Nanobody mutations against a trafficking protein particle complex subunit

The target is a fungal trafficking protein particle complex subunit: MSSYYFAIVGATDNPIYETEIIPSSRSSALVDSNRQRDEHKHLNQFIIHAALDVVEEYQWNTTAMYLKSIDRFNEFYVSCFVTAGNVKFMLLHDQKSEDSIKQFFTEVYELYVKILMNPFYEKNSTITNPSFDNRIKLAARRFL

The starting nanobody, numbered sequentially along its chain: EVQLVESGGGLVQAGGSLRLSCVASGIDLEKNIMAWYRQPPGNERDWVATIYRKYTDYADSVKGRFTVSRDNAKNTLYLQMNSLEPEDTATYYCWDYNSKIWGQGTLVTVSS

Predicted complex (target, then binder):
């Protein structure tokens, strides 16, 4: 069963946040077993990590934050949004609508900025806030 | 058509070494996530190692002993297994995540 994978990667390529996203067009009842889920998460991390090398090359060619699709794996694409602080939003997906992906990243950016406004949040650290996680998942359901 | 054919298995004494090969056709190994799995007799199939582009990772039980590699010219995936232990006895499979295709497996038996 295919699902999307979303990650926020810090300025030193450290993981800040990650989640599996099941697009609303695909049934959640088809989620893989725990063993296959562990293998699936491991592989998604490889795809995202390899794509970060491509993001670095792409950044020299544009000033835009939304980089669109920067890498491909089979029928899946990796789209990227880079903040001024070099935090990367990475989405592994097969979404056909470029506008849907851009809307999702824009919503995530607004949510991320609110996290940065918290004086107790250490920049580039892991985000474990359940409200943030819920908001990301709601944004994914709305736009993806 | 994607095909994966493992070879190089056999009987080896504990502490010994083997190199497994997986010859691929119908895919480009350089572009794919490739992995080795093993199935001990009577047990479930366990992940061993993964390779994608320049990145590799290993199960804790084999780190420092096993090395996964790829020869792009031969379109062949390798697993170098050193310091083999009896618990490494299993049928070893190569797996292509992109196509979801498994090889037929090659048996490794490590005797004490």
């Amino acid at each position: 069963m295919s699902s999307y994978y979303f990650a926020i990667v810090g300025a030193t390529d450290n993981p800040i946040y990650e989640t599996e996203i099941i697009p609303s067009s695909r049934s959640s009842a088809l989620v893989d077993s725990n063993r296959q889920r562990d293998e699936h998460k491991h592989l998604n991390q490889f795809i995202i990590h390899a794509a970060l090398d491509v993001v670095e090359e792409y950044q020299w060619n544009t000033t835009a934050m939304y980089l669109k699709s920067i890498d491909r794996f089979n029928e899946f694409y990796v789209s990227c949004f880079v903040t001024a602080g070099n935090v990367k939003f990475m989405l592994l997906h097969d979404q056909k609508s470029e506008d849907s992906i851009k809307q999702f990243f824009t919503e995530v950016y607004e949510l991320y900025v609110k996290i940065l406004m918290n004086p107790f949040y250490e920049k580039n650290s892991t985000i474990t806030n359940p409200s943030f996680d819920n908001r990301i998942k709601l944004a994914a359901r709305r736009f993806l | 058509e994607v095909q994966l054919v493992e070879s190089g298995g056999g009987l080896v004494q504990a502490g010994g070494s083997l190199r497994l090969s997986c010859v691929a056709s119908g895919i480009d190994l350089e572009k794919n996530i490739m992995a080795w799995y093993r199935q001990p007799p009577g047990n479930e199939r366990d992940w061993v190692a993964t390779i994608y582009r320049k990145y590799t990772d290993y199960a804790d039980s084999v780190k420092g002993r096993f090395t996964v590699s790829r020869d792009n010219a031969k379109n062949t995936l390798y697993l170098q297994m050193n310091s083999l232990e009896p618990e490494d006895t299993a049928t070893y499979y190569c797996w292509d995540y992109n196509s979801k295709i498994w090889g037929q497996g090659t048996l490794v038996t490590v005797s004490s």

All structures and binding outcomes here are computed predictions, not measurements.

Trial 1. Is p.Ile33Lys in CDR1, with p.Tyr97Glu in CDR3, predicted to improve on the starting nanobody?

Prediction: No, a step backward. Two uncharged side chains become charged, but neither version can be placed reliably on the target, so contacts cannot explain the result. The starting design remains the parent, the best so far.

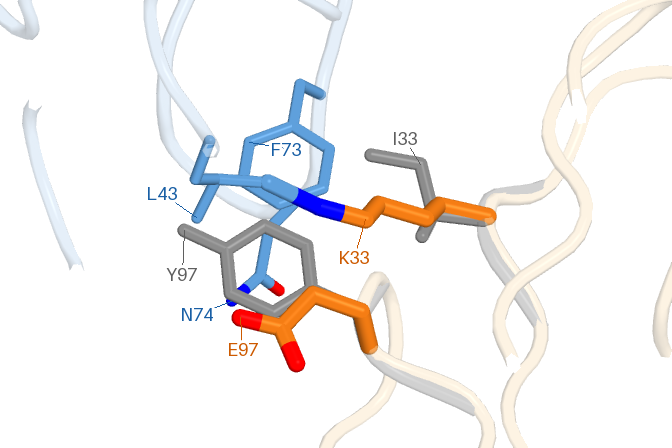
Mutations p.Ile33Lys and p.Tyr97Glu with target Leu43, Phe73 and Asn74, the old binder laid onto the new pose (old side chains gray, new orange, target blue). In every panel, a dashed line is a polar contact in that particular model; only those that persist from model to model count as bonds in the text.

Trial 2. Do p.Asn32His in CDR1 and p.Tyr55Arg in CDR2 weaken or strengthen binding?

Prediction: They greatly strengthen modelled binding and are carried forward. A well-defined complex emerges, with binder Arg55 lying against target Phe46 and Ala50, hydrogen bonding to the His49 backbone and forming a salt bridge with Asp53. Binder His32 makes no lasting contact, which points to the arginine, though this trial does not separate the two.

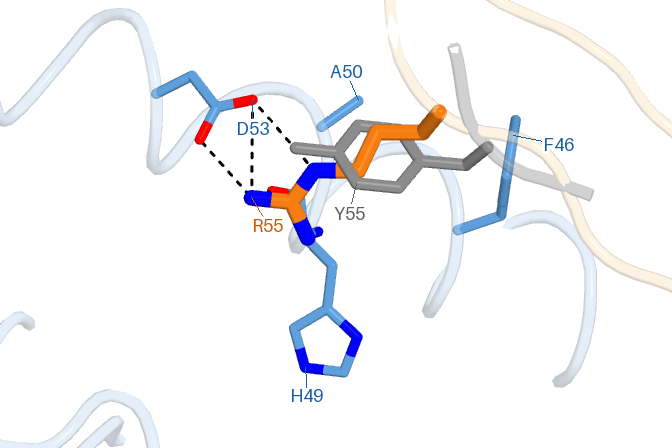
Mutation p.Tyr55Arg with target Phe46, His49, Ala50 and Asp53.

Trial 3. Does the variant with p.Ile33Met and CDR2 p.Tyr52Phe bind more tightly than the parent?

Prediction: Yes, it is expected to, and it becomes the parent. Methionine keeps isoleucine's contacts with target Leu43 and Phe73 and trades Ile47 for Phe46. Phenylalanine gives up tyrosine's hydrogen bond to target Asp71 but adds Phe73 to Phe46 and Ala50. Together they seem to fit this hydrophobic patch better.

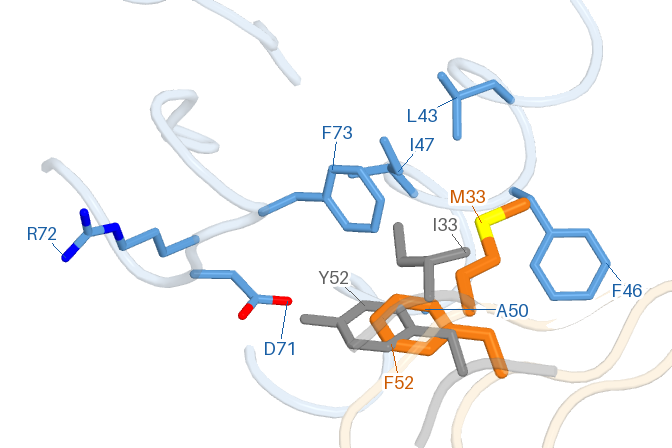
Mutations p.Ile33Met and p.Tyr52Phe with target Leu43, Phe46, Ala50, Asp71 and Phe73.

Trial 4. Do p.Ile51Leu and p.Phe52Arg, both in CDR2, make a better, worse or equivalent binder?

Prediction: A far worse binder, as modelled. Binder residue 51 only grazes target Phe46 either way. Arginine gains a salt bridge to target Asp71 and a hydrogen bond to the Arg72 backbone, but leaves Ala50 and Phe73. The polar links may not repay the lost nonpolar contact.

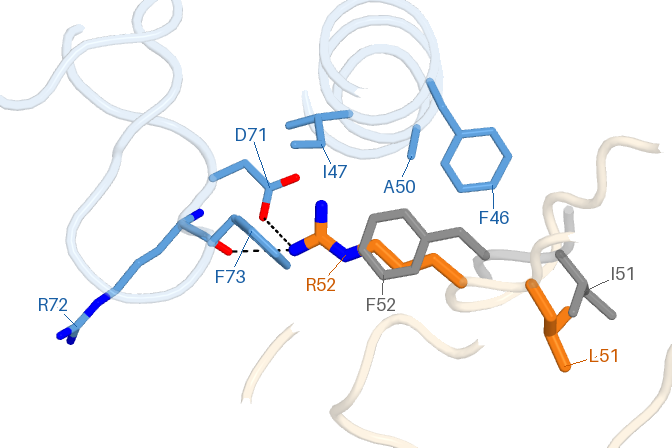
Mutations p.Ile51Leu and p.Phe52Arg with target Phe46, Asp71, Arg72 and Phe73.

Trial 5. Briefly, what do p.Arg55Tyr and p.Asp57Tyr in CDR2 do to binding?

Prediction: No appreciable computed effect, so the parent stays. Binder position 55 trades its salt bridge with target Asp53 for a hydrogen bond and loses its bond to the His49 backbone. Binder Tyr57 keeps target Phe46 and adds packing and a hydrogen bond with His49. A loss and a gain may cancel.

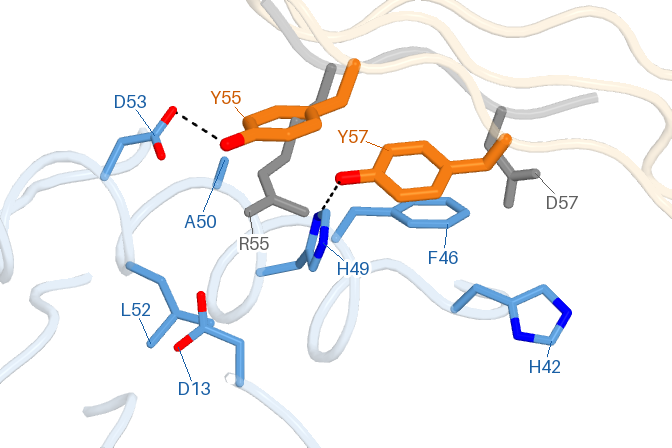
Mutations p.Arg55Tyr and p.Asp57Tyr with target Phe46, His49, Ala50 and Asp53.

Trial 6. What is the expected binding outcome of p.Asp57Phe relative to the parent?

Prediction: Likely improved, and the mutation is kept. Aspartate touches only target Phe46, whereas phenylalanine spans Phe46 and His49, and binder framework Trp47 also settles against Phe46. A ring apparently suits these aromatic neighbours better than a carboxylate, even though polar links to target Arg35 and His42 disappear.

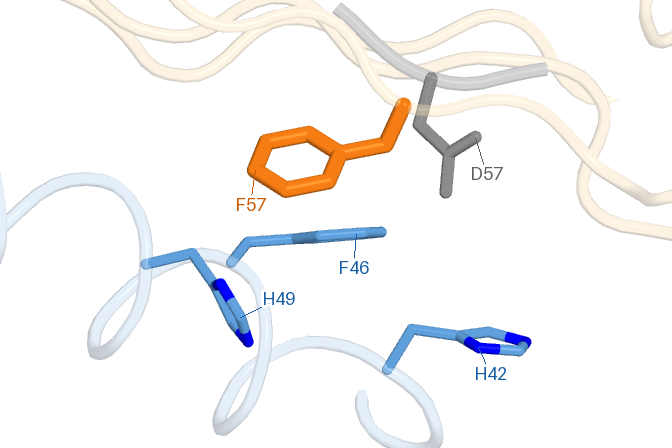
Mutation p.Asp57Phe with target His42, Phe46 and His49.

Trial 7. Would p.Phe52His with CDR3 p.Asn98Asp be a predicted improvement on the parent?

Prediction: No, a step backward. Histidine holds target Ala50 but loses Phe73, while aspartate preserves asparagine's contacts with target Phe73 and Asn74. The smaller, more polar ring is the likelier cause, although the new charge may contribute.

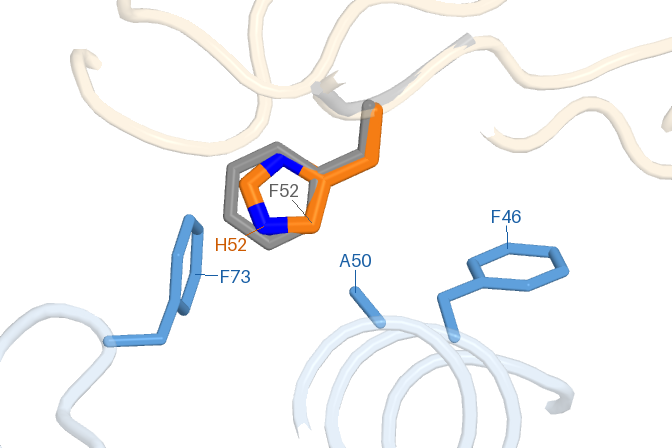
Mutation p.Phe52His with target Phe46, Ala50 and Phe73.

Trial 8. Does p.Tyr97Arg weaken or strengthen binding?

Prediction: It sharply weakens modelled binding. Tyrosine rests against target Leu43, Phe46 and Phe73; arginine keeps only Leu43 and adds a hydrogen bond to the Glu39 backbone. A flexible, charged chain is probably a poor substitute for a ring beside two phenylalanines.

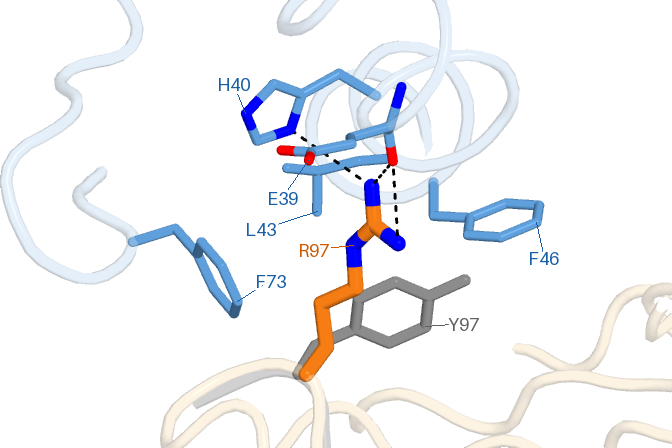
Mutation p.Tyr97Arg with target Glu39, Leu43, Phe46 and Phe73.

Trial 9. Does the variant with CDR2 p.Thr50Lys and p.Phe57Ile bind more tightly than the parent?

Prediction: No, predicted binding is much weaker. Both positions still touch target Phe46, but isoleucine misses His49. Binder Trp47 and Trp95 also part from target Phe46 and Glu39, respectively. The missing ring, the added charge or both could be responsible.

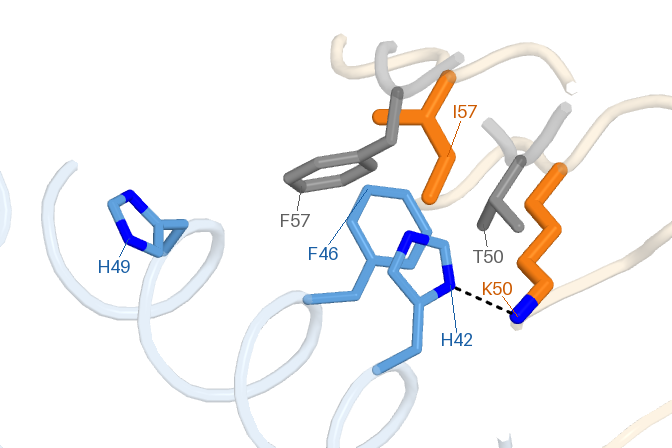
Mutations p.Thr50Lys and p.Phe57Ile with target His42, Phe46 and His49.

Trial 10. Does p.Arg55Pro give a better, worse or equivalent binder?

Prediction: A worse binder, as computed. In this parent, arginine forms salt bridges with target Asp13 and Asp53 and both touches and hydrogen bonds to His49. Proline meets only target Ala50. Its lack of charge, reach and hydrogen bond donors plausibly explains the decline.

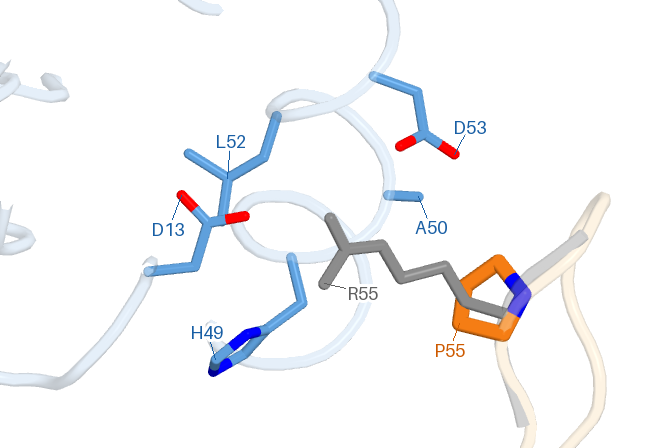
Mutation p.Arg55Pro with target Asp13, His49, Ala50 and Asp53.

Trial 11. In brief, how does p.Thr50Trp affect binding?

Prediction: It severely impairs expected binding. Tryptophan adds target Leu43 to threonine's contact with Phe46, yet binder Trp47 and Trp95 lose their hold on target Phe46 and Glu39. The bulky ring may crowd its neighbours out of position.

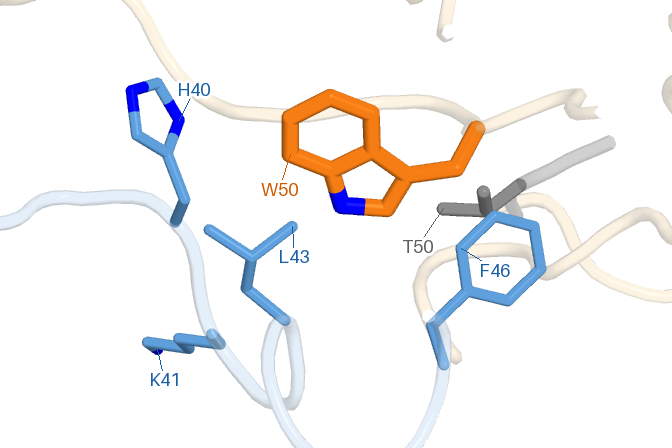
Mutation p.Thr50Trp with target Leu43 and Phe46.

Trial 12. What binding outcome is expected for p.Phe57Ile alone?

Prediction: Likely much impaired relative to the parent. Isoleucine retains target Phe46 but loses His49, and the same binder tryptophan contacts vanish as in trial 9. This mutation suffices for a large loss, leaving the lysine's role there unresolved. Hydrophobicity alone seems unable to replace a flat ring.

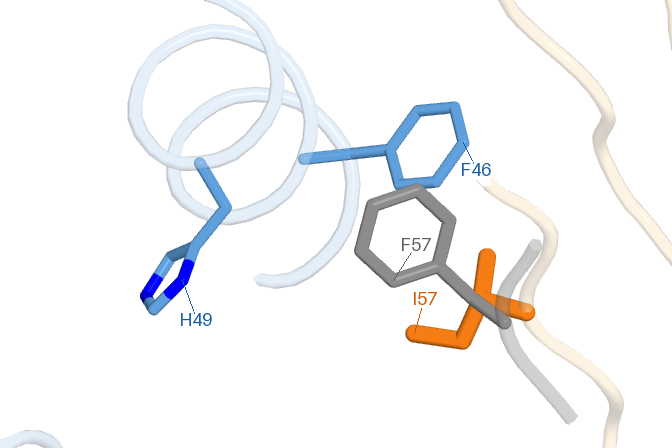
Mutation p.Phe57Ile with target Phe46 and His49.

Trial 13. Are p.Phe57Ala and p.Tyr97Phe together predicted to improve on the parent?

Prediction: No, a large step backward. Alanine touches target Phe46 but no longer His49. Binder Phe97 keeps target Leu43 but loses Phe46 and Phe73 despite retaining a ring. With both sites changed, the worth of tyrosine's hydroxyl remains unclear.

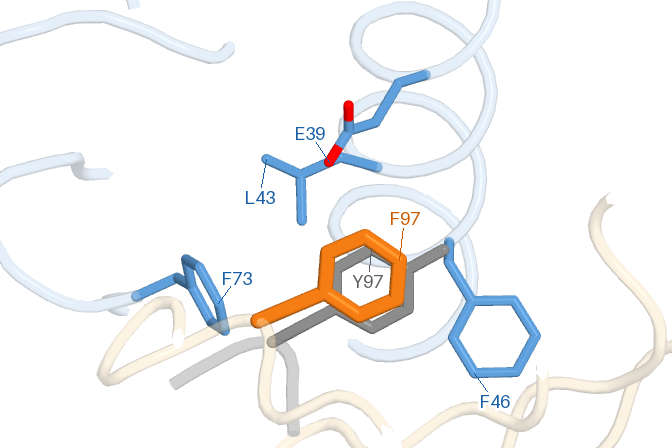
Mutation p.Tyr97Phe with target Leu43, Phe46 and Phe73.

Trial 14. Does p.Lys54Gly in CDR2 weaken or strengthen binding?

Prediction: Neither; modelled binding is steady, and the parent stays. Lysine leans on target Asp53, while glycine has no persistent partner, suggesting that this contact contributes little.

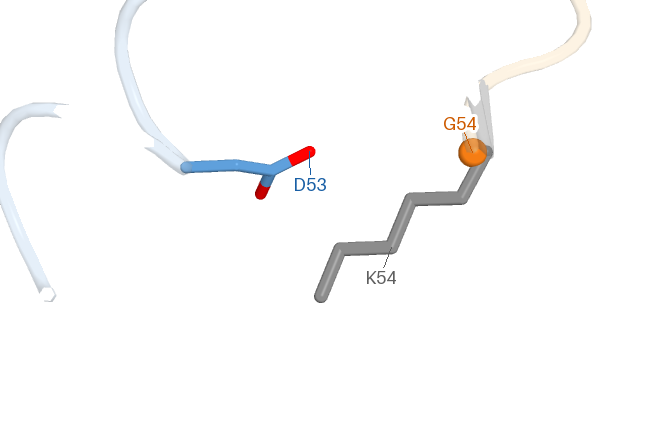
Mutation p.Lys54Gly with target Asp53.

Trial 15. With p.Phe52Asp and p.Phe57Leu, does the nanobody bind more tightly than the parent?

Prediction: No, computed binding is far weaker. The parent's two rings cover target Ala50, Phe73, Phe46 and His49. The variant has no reliable placement, so its contacts are unknown, but removing both rings and bringing a charge to a nonpolar patch probably undermines the interface.

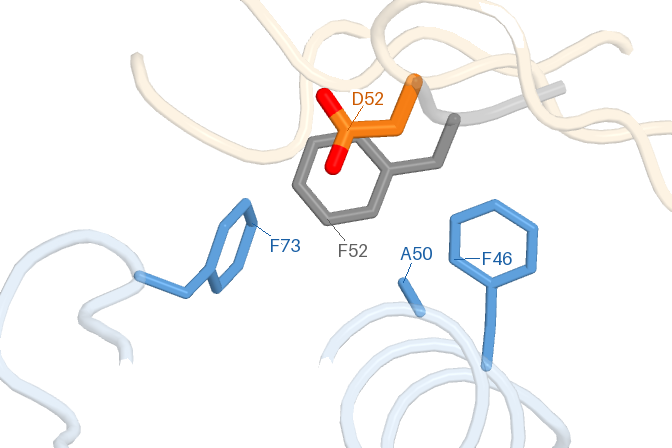
Mutation p.Phe52Asp with target Phe46, Ala50 and Phe73.

Trial 16. Is the variant with p.Lys54Arg and p.Phe57His better, worse or equivalent?

Prediction: A worse binder, as modelled. Arginine adds a salt bridge to lysine's contact with target Asp53, and histidine still meets target Phe46 and His49. However, binder Trp95 and Tyr97 lose target Glu39 and Phe46, respectively. Histidine's polarity may be the cost, though contacts at the mutated sites do not explain the drop.

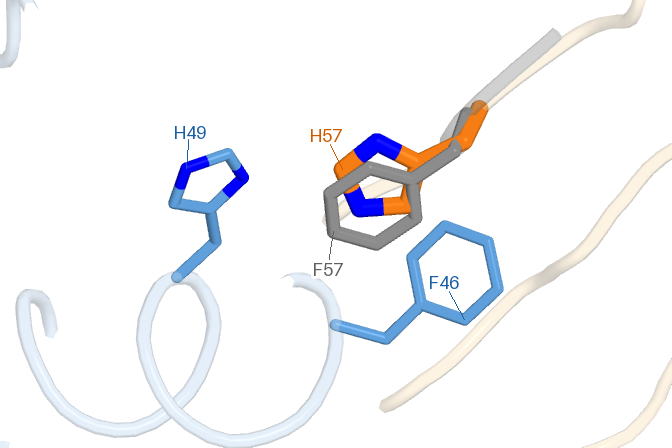
Mutation p.Phe57His with target Phe46 and His49.

Trial 17. Briefly, what does p.Phe52Asn do to binding?

Prediction: It impairs expected binding. Asparagine keeps target Ala50 and hydrogen bonds to the Phe46 backbone, but loses Phe73, while binder Met33 slips off target Leu43 and Ile47. Here too, a polar link appears to be worth less than hydrophobic packing.

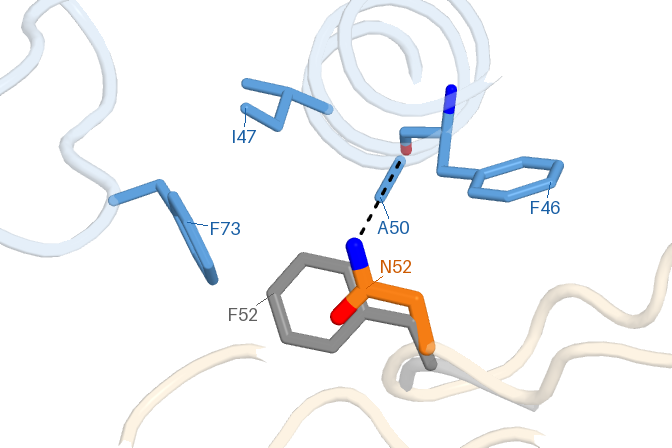
Mutation p.Phe52Asn with target Phe46, Ile47, Ala50 and Phe73.

Which design is best overall? The one from trial 6, carrying p.Asn32His, p.Ile33Met, p.Tyr52Phe, p.Tyr55Arg and p.Asp57Phe. It has a confidently modelled interface and is predicted to bind far better than the start.

Its sequence: EVQLVESGGGLVQAGGSLRLSCVASGIDLEKHMMAWYRQPPGNERDWVATIFRKRTFYADSVKGRFTVSRDNAKNTLYLQMNSLEPEDTATYYCWDYNSKIWGQGTLVTVSS

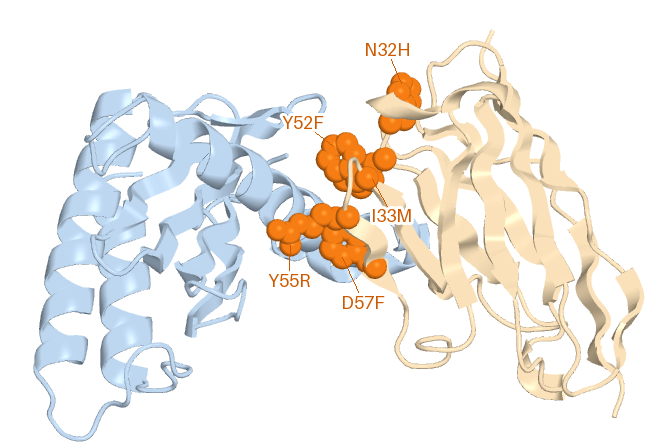
The whole final complex, target pale blue and binder pale orange, with side chains that differ from the start as orange spheres.

What does this target want from a binder? The predictions favor hydrophobic cover over target Leu43, Phe46, Ile47, His49 and Ala50 on a helix, and Phe73 on a nearby strand. Binder Phe52, Phe57 and Tyr97 supply rings, each supported by a single mutation that fares worse, with Met33 and Trp47 packing alongside. The predictions also favor a long, positive side chain at binder position 55, where arginine reaches target Asp13 and Asp53, while binder position 54 tolerates glycine.

On the binder, they argue against polar or charged replacements for Phe52, aliphatic or acidic ones for Phe57, arginine at 97, proline at 55 and a bulky tryptophan in place of Thr50. In these models, a new hydrogen bond or salt bridge does not make up for lost aromatic packing.